# Reshaping an antibody against ribosomal protein bL21

The starting design is an antibody Fv modelled against the strands and adjoining loops of bL21, a large ribosomal subunit protein from Planctomycetota. The structures and outcomes here are all model predictions, and none has been verified by measurement.

Target: MYAIICDGGRQYKVTEGLLVDIDYRETAETGDSIEFDRVLAIGADTGLKLGHPNVSGAKVTAEVVGLEQGKKVFIQKFSRRKNYDARTGHRQKYTRIVIKSINA

Starting design: VH: QVQLVQSGAEVKKPGASVKVSCKASGYTFDNVFLSWVRQAPGQGLEWMGWILSDSDITNYAQKLQGRVTMTTDTSTSTAYMELRSLRSDDTAVYYCARGAQGYYLFFALWGRGTLVTVSS VL: DIQMTQSPSSVSASVGDRVTITCRASQGDSNSLAWYQQKPGKAPKLLIYAASRLASGVPSRFSGSGSGTDFTLTISSLQPEDFATYYCQQASVKSRTFGGGTKVEIK

In silico complex, binder last:
Amino acid sequence: MYAIICDGGRQYKVTEGLLVDIDYRETAETGDSIEFDRVLAIGADTGLKLGHPNVSGAKVTAEVVGLEQGKKVFIQKFSRRKNYDARTGHRQKYTRIVIKSINA
Amino acid sequence: QVQLVQSGAEVKKPGASVKVSCKASGYTFDNVFLSWVRQAPGQGLEWMGWILSDSDITNYAQKLQGRVTMTTDTSTSTAYMELRSLRSDDTAVYYCARGAQGYYLFFALWGRGTLVTVSS
Amino acid sequence: DIQMTQSPSSVSASVGDRVTITCRASQGDSNSLAWYQQKPGKAPKLLIYAASRLASGVPSRFSGSGSGTDFTLTISSLQPEDFATYYCQQASVKSRTFGGGTKVEIK
């Protein structure tokens, strides 16, 4: 069974036990619980439930693992001026979570 | 075949430290939650905490915060639990345990246990 | 932390009897609960996870039910090999908490 959840304008396909990197939450600490009540779909062997936009009564719970930083990405800015070719190093912050349960 | 192989029994004096090892075999030790659970003689099970391999992020039981350190060595697929400032009530069998694929909350795979005896 | 109240603390039963063990959490709103069997000198063995899902290789005479704060393990027809201590374990909060255990003795 899987769920499609929405958080911070992003969608995630999740299963129980999955490690997921969501948008950074400054207040989240290791061991904290997070609930996702914006569940767009539930997929199971018995079929697919689609939300309008959310599946009514569905909930996904997760536990915070901690802060994760992604690979360093270089933000390359192009403009009509060819001499503007600056790169900045940036590590995107994420909150790593693990999916505890999917309740439909 | 997946197994968790623990280090042998230890006898310690109060105030000492103990470090128990738990070696995983039969899979890659890569982004795996490993928990430690102890059981005093004739008593129930007590969860001590978990560690996520690779990142070494830990979540310790509040009662043990400050006395326990969990680490992993992914190159040898080995987890370690160190308990410091031992007391006689730390005498227990110490288990490492992990979930089946996809269910980290529950412990499908257990080591055989390591007896740690703390006595003067 | 969640308190887990497991009852009874022990039970004596005959082969073929139905045995029911209960576990109550002081708080909770999920099915993040497991049941374990432990025989003397051995590590615990997972029987039931997510309140009602049967673990691999576990006989179908074992079943779990309940939700929220009240959970039940049932052995529909007790066998001689079922002599053991049984523990519930919750994972709905930051810590993991085991119940106090139920010793099943065969008459």
């Amino acid at each position: 069974m899987y769920a499609i959840i929405c958080d911070g304008g992003r969608q995630y396909k999740v299963t129980e036990g999955l490690l997921v990197d969501i948008d950074y939450r400054e207040t989240a600490e290791t061991g904290d619980s997070i609930e996702f009540d914006r569940v767009l779909a539930i997929g199971a062997d018995t079929g697919l439930k689609l939300g309008h936009p959310n599946v009514s009564g569905a909930k996904v719970t997760a536990e915070v693992v901690g802060l994760e930083q992604g690979k360093k990405v270089f933000i390359q800015k192009f403009s009509r001026r060819k001499n503007y070719d600056a790169r900045t190093g940036h590590r995107q912050k994420y909150t790593r979570i693990v999916i505890k349960s999917i309740n439909a | 075949q997946v197994q968790l192989v623990q280090s042998g029994a230890e006898v310690k004096k109060p105030g000492a430290s103990v470090k128990v090892s738990c070696k995983a075999s039969g899979y890659t030790f890569d982004n795996v939650f490993l928990s430690w659970v102890r059981q005093a003689p004739g008593q129930g099970l007590e969860w001590m905490g978990w560690i996520l391999s690779d990142s070494d992020i830990t979540n310790y039981a509040q009662k043990l915060q400050g006395r326990v350190t969990m680490t992993t060595d992914t190159s040898t697929s080995t987890a370690y639990m160190e308990l410091r400032s031992l007391r006689s009530d730390d005498t227990a069998v110490y288990y490492c345990a992990r979930g089946a694929q996809g269910y980290y909350l529950f412990f499908a795979l257990w080591g055989r246990g390591t007896l740690v005896t703390v006595s003067s | 932390d969640i308190q887990m109240t497991q009852s009874p603390s022990s039970v004596s039963a005959s082969v073929g009897d139905r045995v029911t063990i209960t576990c109550r959490a002081s708080q909770g709103d999920s099915n993040s609960l497991a049941w374990y069997q432990q025989k003397p000198g051995k590590a615990p063995k997972l029987l039931i996870y997510a309140a009602s899902r049967l673990a691999s290789g576990v006989p179908s005479r074992f079943s779990g039910s309940g939700s929220g704060t009240d959970f039940t393990l049932t052995i529909s027809s007790l066998q001689p090999e079922d002599f053991a201590t049984y523990y519930c374990q919750q994972a709905s909060v930051k810590s993991r908490t085991f119940g106090g255990g139920t010793k099943v003795e065969i008459k």

Numbering is sequential along each chain. Heavy-chain Phe33 rests against target Leu19 and Val65, with heavy-chain Trp50 also meeting Val65 and Ile57 meeting Gly66. Target Glu16 touches heavy-chain Tyr103 and forms a salt bridge with light-chain Arg53, while light-chain Lys94 lies against target Gly31.

Each round is compared with the reference, the best design so far.

## Round 1: heavy-chain F33M and S55T, light-chain A91Y

Phe33 in CDR-H1 covers target Leu19 and Val65, Ser55 grazes target Glu68, and Ala91 has no lasting contact.

The variant ranks far worse, and the model cannot place it reliably. Flexible methionine may be a poor stand-in for the flat ring, but any of the substitutions could be responsible.

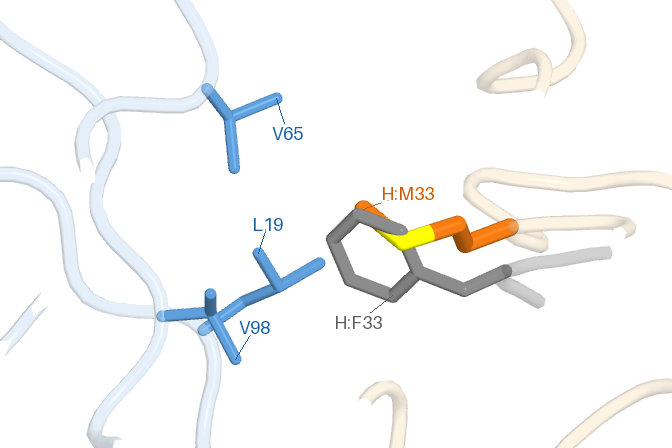
Heavy-chain F33M beside target Leu19, Val65 and Val98, with the old side chain gray, the new one orange and target residues blue. Only one of the repeated predictions is pictured each time, with dashes for its possible hydrogen bonds; the description keeps to bonds found in a majority of the models.

## Round 2: light-chain R96N

Light-chain Arg96, in CDR-L3, makes no steady contact with the target.

The modelled interface improves, and R96N enters the reference. Asparagine makes no contact either, but heavy-chain Leu52 now meets target Leu19 and light-chain Val93 meets target Gly31. Removing a long, charged side chain may let the neighboring loops settle.

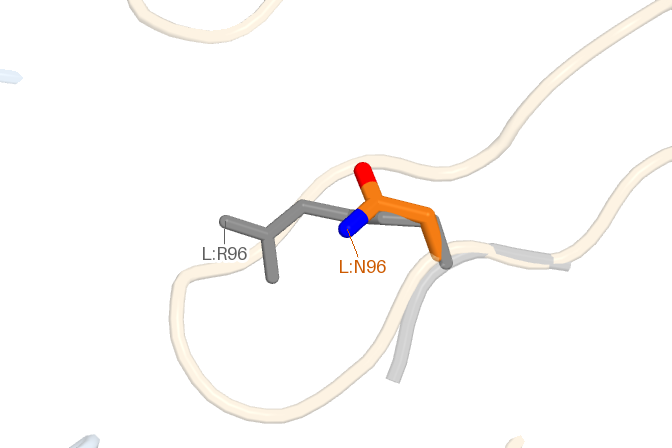
Light-chain R96N, with the old binder laid onto the new pose and no target residue close enough to draw.

## Round 3: heavy-chain I57R

In the reference, Ile57 of CDR-H2 leans on target Val65.

This design ranks worse and is dropped. Arginine lies along target Val65, Gly66 and Leu67, hydrogen bonds to the Leu67 backbone and pairs with Glu68. However, heavy-chain Phe33 loses target Val98, and heavy-chain Tyr104 loses its hydrogen bond to target Glu63. Those losses may outweigh the local gains.

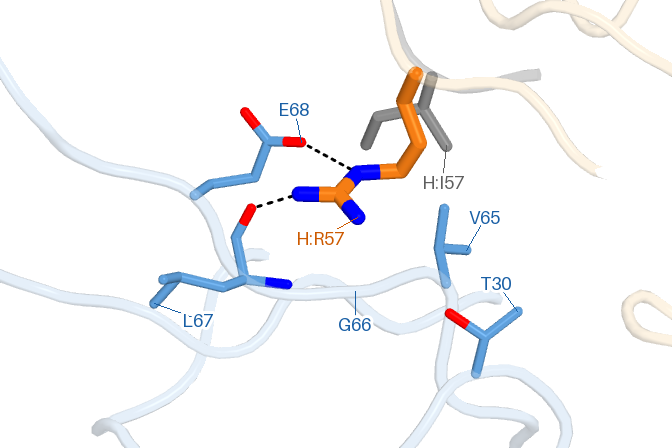
Heavy-chain I57R with target Thr30, Val65, Gly66, Leu67 and Glu68.

## Round 4: heavy-chain F33D, light-chain S32L, R53T and S92D

Phe33 spans target Leu19, Val65 and Val98, and Arg53 pairs with target Glu16. Ser32 and Ser92 brush target Lys100 and Glu63, respectively.

The interface deteriorates sharply as the antibody changes position. Asp33 and Thr53 lose touch with the target. Leu32 meets target Lys100, and Asp92 pairs with that lysine but sits near the like-charged Glu63. Losing both a hydrophobic anchor and a salt bridge is a plausible cause.

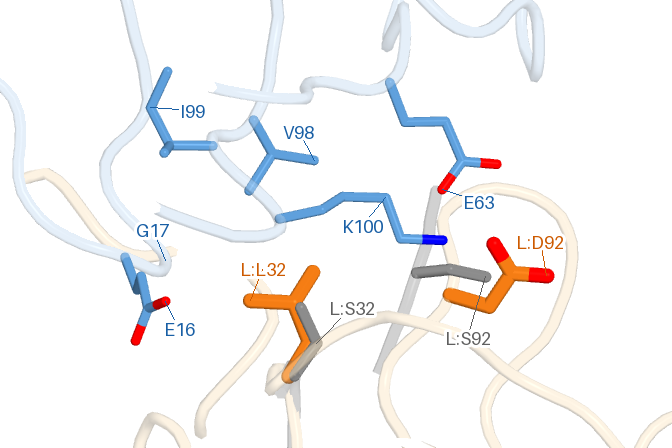
Light-chain S32L and S92D, overlaid in the new pose, near target Glu16, Glu63, Val98 and Lys100.

## Round 5: heavy-chain N31F, light-chain S32R and S92D

All three original residues make glancing contacts: Asn31 with target Leu19 and Arg96, Ser32 with Lys100, and Ser92 with Glu63.

The result ranks far worse, with no dependable placement on the target. Added bulk or charge repulsion could be involved, but there are no contacts to settle the question.

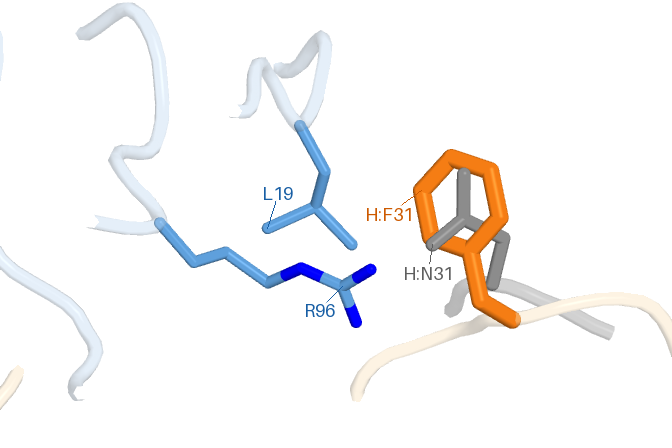
Heavy-chain N31F, laid onto the earlier pose, near target Leu19 and Arg96.

## Round 6: heavy-chain Y104F

Tyr104 in CDR-H3 hydrogen bonds to target Glu63 and rests against Val98 and Lys100. The substitution removes only its hydroxyl.

The modelled interface deteriorates greatly. Phenylalanine cannot make the hydrogen bond and now lies against target Leu19 and Val98, while heavy-chain Phe33 loses Val98. The hydroxyl probably holds the ring in place, helping to organize the contacts around it.

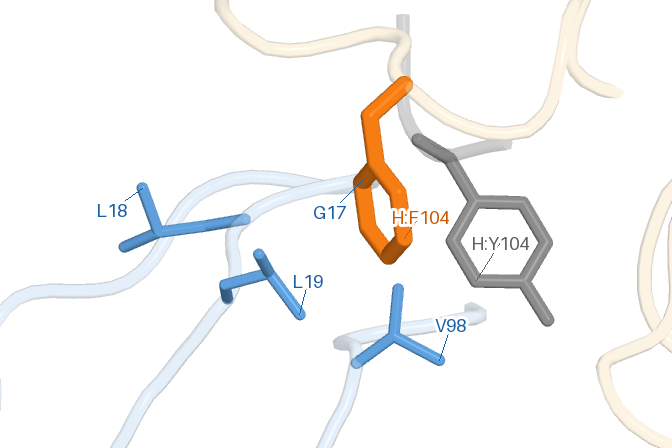
Heavy-chain Y104F, overlaid in the new pose, with target Gly17, Leu18, Leu19 and Val98.

## Round 7: heavy-chain N31G and S55T, light-chain S32Y and V93G

Val93 touches target Gly31, Glu63 and Val65, and its backbone hydrogen bonds to Glu63. Asn31 skims target Leu19 and Arg96, Ser55 skims Arg96, and Ser32 skims Lys100.

Together the substitutions rank far worse. Tyr32 gains contact with target Lys100 and a hydrogen bond to Ser101, but Gly93 keeps only faint contacts and loses the backbone bond. Glycine may loosen CDR-L3, though its effect is not isolated.

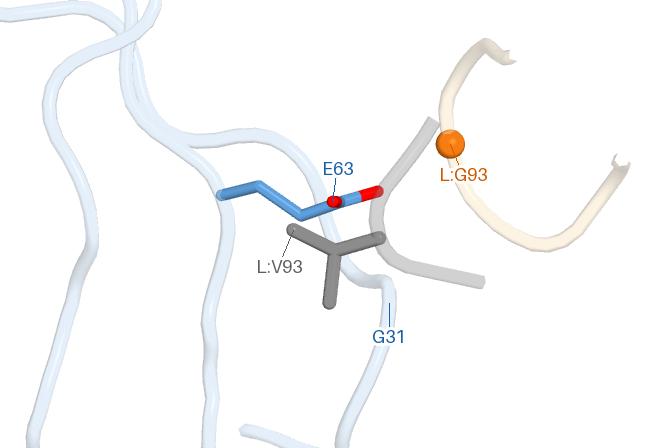
Light-chain V93G, overlaid in the new pose, beside target Gly31 and Glu63.

## Round 8: heavy-chain V32N, I57R and G99T

Ile57 contacts target Val65, while Val32 and Gly99 have no regular partner on the target.

This combination ranks better and becomes the reference. Arg57 again reaches target Glu68 and the Leu67 backbone, but this time heavy-chain Phe33 and Tyr104 keep their contacts. Asn32 only grazes target Leu19, and Thr99 stays clear. Since I57R alone ranks worse, one or both companions probably help the loops accommodate it.

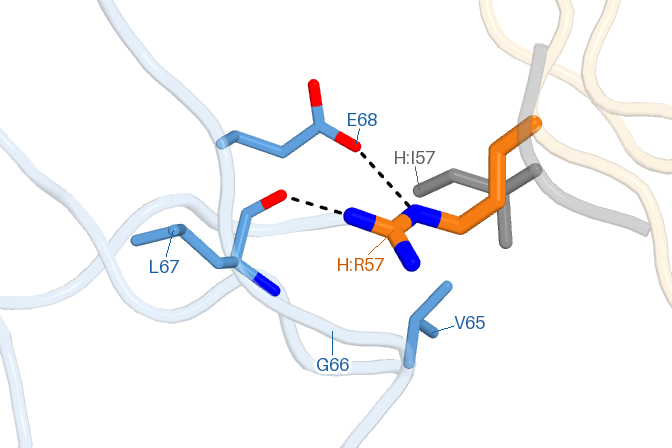
Heavy-chain I57R with target Val65, Gly66, Leu67 and Glu68.

## Round 9: heavy-chain N31R and Q101N, light-chain D29T

Asn31 lies against target Leu19, Gln101 hydrogen bonds to target Thr15, and Asp29 pairs with target Lys100.

The ranking hardly moves, so the reference stays. Arg31 gains a salt bridge to target Asp21 but approaches the positive Arg96. Asn101 keeps the hydrogen bond, and Thr29 gives up the salt bridge. Gains and losses may cancel.

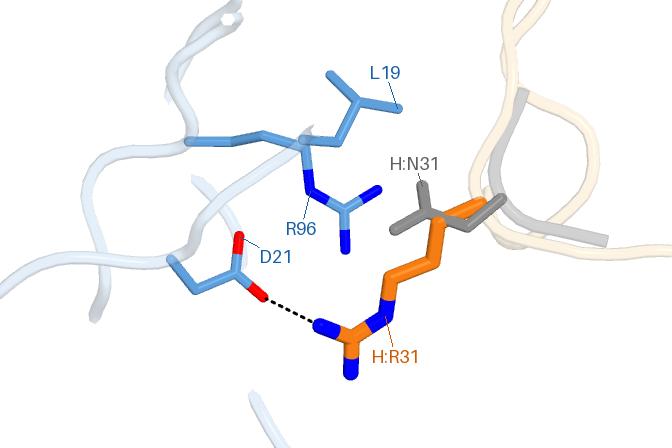
Heavy-chain N31R among target Leu19, Asp21 and Arg96.

## Round 10: heavy-chain N31P, L52V and D56G, light-chain S92R

Asn31 meets target Leu19, and Leu52 lightly touches Leu19, Val65 and Arg96. Asp56 has no steady contact, and Ser92 brushes target Glu63.

The modelled interface improves, and all four substitutions are carried forward. Their contacts are essentially unchanged, although light-chain Asn31 now reaches target Lys100. Proline could stiffen CDR-H1 and glycine could ease a turn in CDR-H2, but the contacts do not explain the gain.

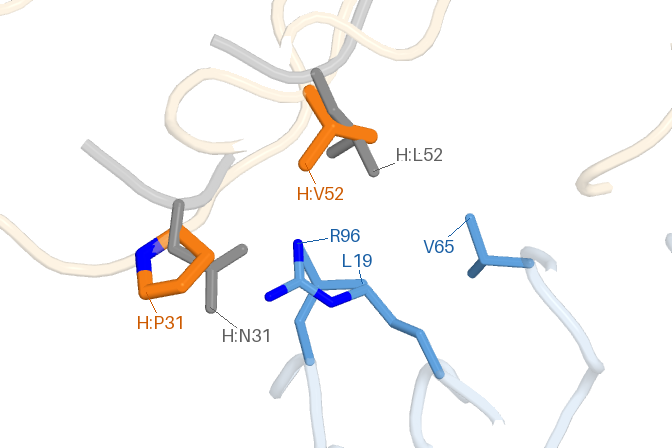
Heavy-chain L52V and N31P near target Leu19, Val65 and Arg96.

## Round 11: heavy-chain W50I and A100H, light-chain D29E

Trp50 and Ala100 make slight contact with target Val65 and Glu16, respectively. Asp29 pairs with target Lys100.

The variant ranks far worse. Glu29 preserves the salt bridge, but Ile50 and His100 are out of contact and the antibody sits differently. Heavy-chain Phe33 loses target Val65 and Val98, and heavy-chain Asp54 loses its salt bridge to target Arg96. The heavy-chain substitutions may disturb support for the loops.

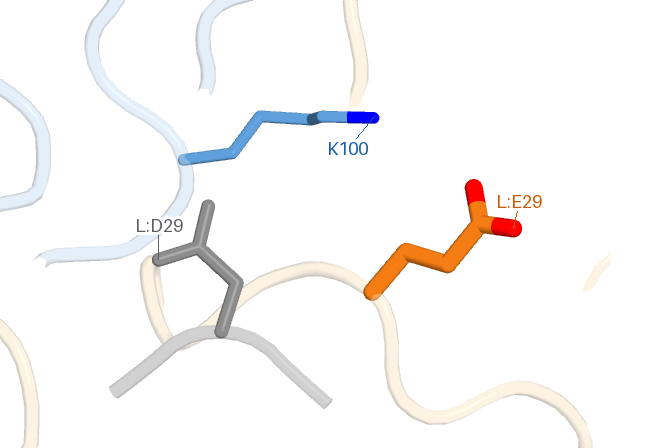
Light-chain D29E, overlaid in the new pose, beside target Lys100.

## Round 12: heavy-chain G102D, light-chain V93A and K94H

Gly102 forms a backbone-to-backbone hydrogen bond with target Glu16. Val93 engages target Glu63 and Val65, and Lys94 lies along target Thr30 and Gly31.

A large deterioration follows. Ala93 retains its contacts and His94 keeps target Gly31, but Asp102 loses the backbone bond. Heavy-chain Tyr104 also lets go of target Glu63 and Val98. Replacing glycine with an acid beside target Glu16 may distort CDR-H3, though the light-chain changes could contribute.

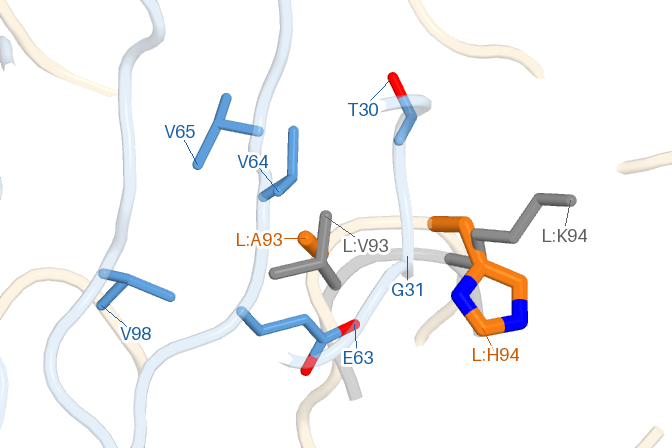
Light-chain V93A and K94H with target Thr30, Gly31, Glu63 and Val65.

## Round 13: heavy-chain N32F, Q101E and Y103L

Asn32 grazes target Leu19, Gln101 grazes Thr15 and Glu16, and Tyr103 grazes Glu16.

The design ranks about level with the reference, which is retained. Phe32 and Leu103 remain marginal contacts, and Glu101 falls out of touch. These side chains seem to carry little of the interface.

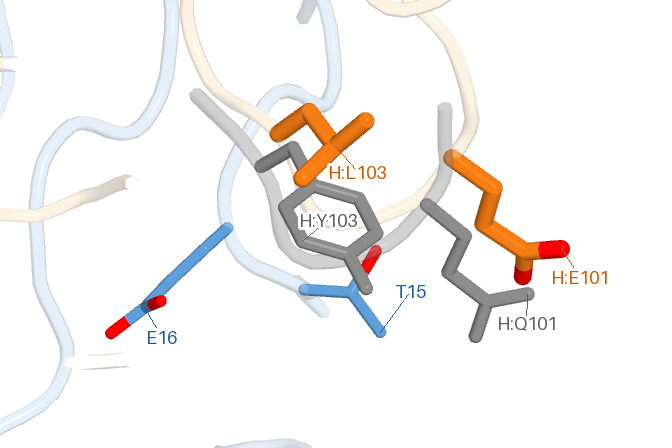
Heavy-chain Q101E and Y103L near target Thr15 and Glu16.

## Round 14: heavy-chain L105K

Leu105 sits just within reach of target Glu63 and Val98.

The ranking is essentially unchanged, and the substitution is not kept. Lysine rests against target Val98, presumably through its hydrocarbon stem, but forms no salt bridge with Glu63.

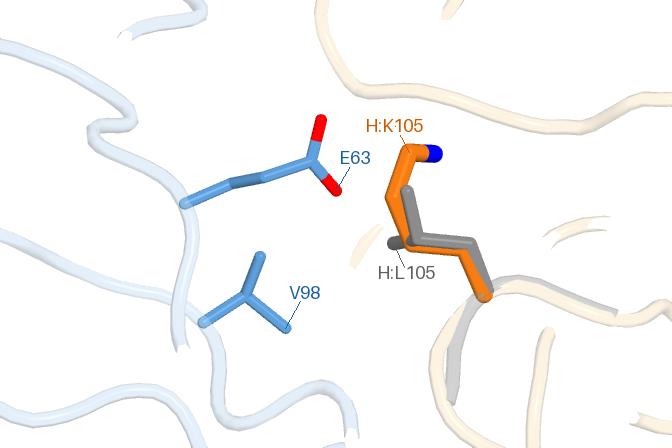
Heavy-chain L105K beside target Glu63 and Val98.

## Round 15: light-chain R92E

Arg92 has only a faint contact with target Glu63.

Reversing the charge makes no real difference, and the reference stands. Glu92 pairs with target Lys100 but crowds the like-charged Glu63, while light-chain Asp29 loses its own bridge to Lys100. One salt bridge appears simply to replace another.

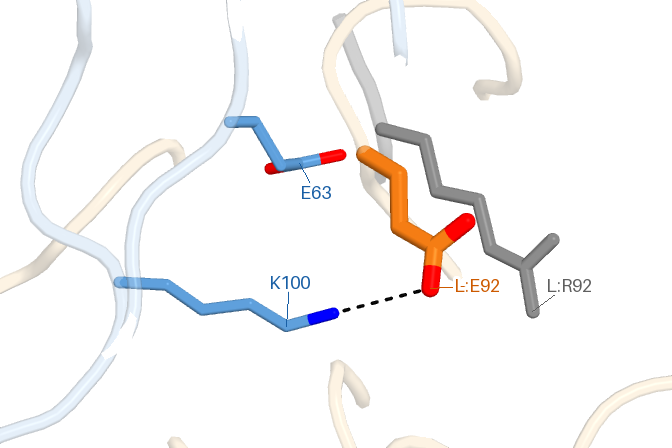
Light-chain R92E with target Glu63 and Lys100.

## Round 16: light-chain S32G

Ser32 in CDR-L1 skims target Lys100.

The modelled interface holds steady, so serine stays. Glycine makes the same light contact, suggesting that the hydroxyl contributes little.

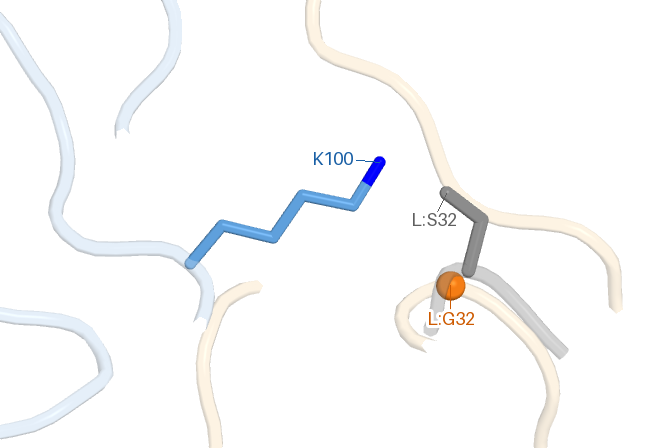
Light-chain S32G near target Lys100.

## The final design

The best design is the one from round 10, which ranks far better than the start and has a confidently predicted interface. It carries heavy-chain N31P, V32N, L52V, D56G, I57R and G99T, with light-chain S92R and R96N.

Final design: VH: QVQLVQSGAEVKKPGASVKVSCKASGYTFDPNFLSWVRQAPGQGLEWMGWIVSDSGRTNYAQKLQGRVTMTTDTSTSTAYMELRSLRSDDTAVYYCARTAQGYYLFFALWGRGTLVTVSS VL: DIQMTQSPSSVSASVGDRVTITCRASQGDSNSLAWYQQKPGKAPKLLIYAASRLASGVPSRFSGSGSGTDFTLTISSLQPEDFATYYCQQARVKSNTFGGGTKVEIK

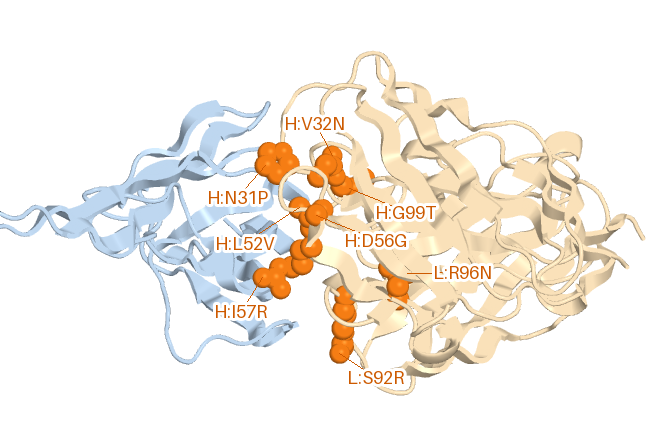
The final complex, with the target pale blue, the binder pale orange and side chains that differ from the start as orange spheres.

## What this target wants from a binder

The predictions favor hydrophobic cover over target Leu19, Val65 and Val98, supplied by heavy-chain Phe33 with help from Pro31. Beside it, heavy-chain position 104 calls for tyrosine, whose ring meets target Val98 and Lys100 while its hydroxyl reaches Glu63. This is the clearest preference shown by a single substitution.

Backbone hydrogen bonds link heavy-chain Gly102 to target Glu16 and light-chain Val93 to target Glu63. Complementary charges surround them: heavy-chain Asp54 and Arg57 pair with target Arg96 and Glu68, and light-chain Asp29 and Arg53 with target Lys100 and Glu16. Arg57 is favored only in a suitable context, here one that includes V32N and G99T.

Light-chain position 92 accepts either charge, and heavy-chain position 105 tolerates lysine. The predictions argue against removing the Tyr104 hydroxyl or adding edge contacts at the expense of central ones. They also suggest caution in replacing heavy-chain Phe33, Trp50 or Gly102, or light-chain Arg53 or Val93, although those were changed only in combinations.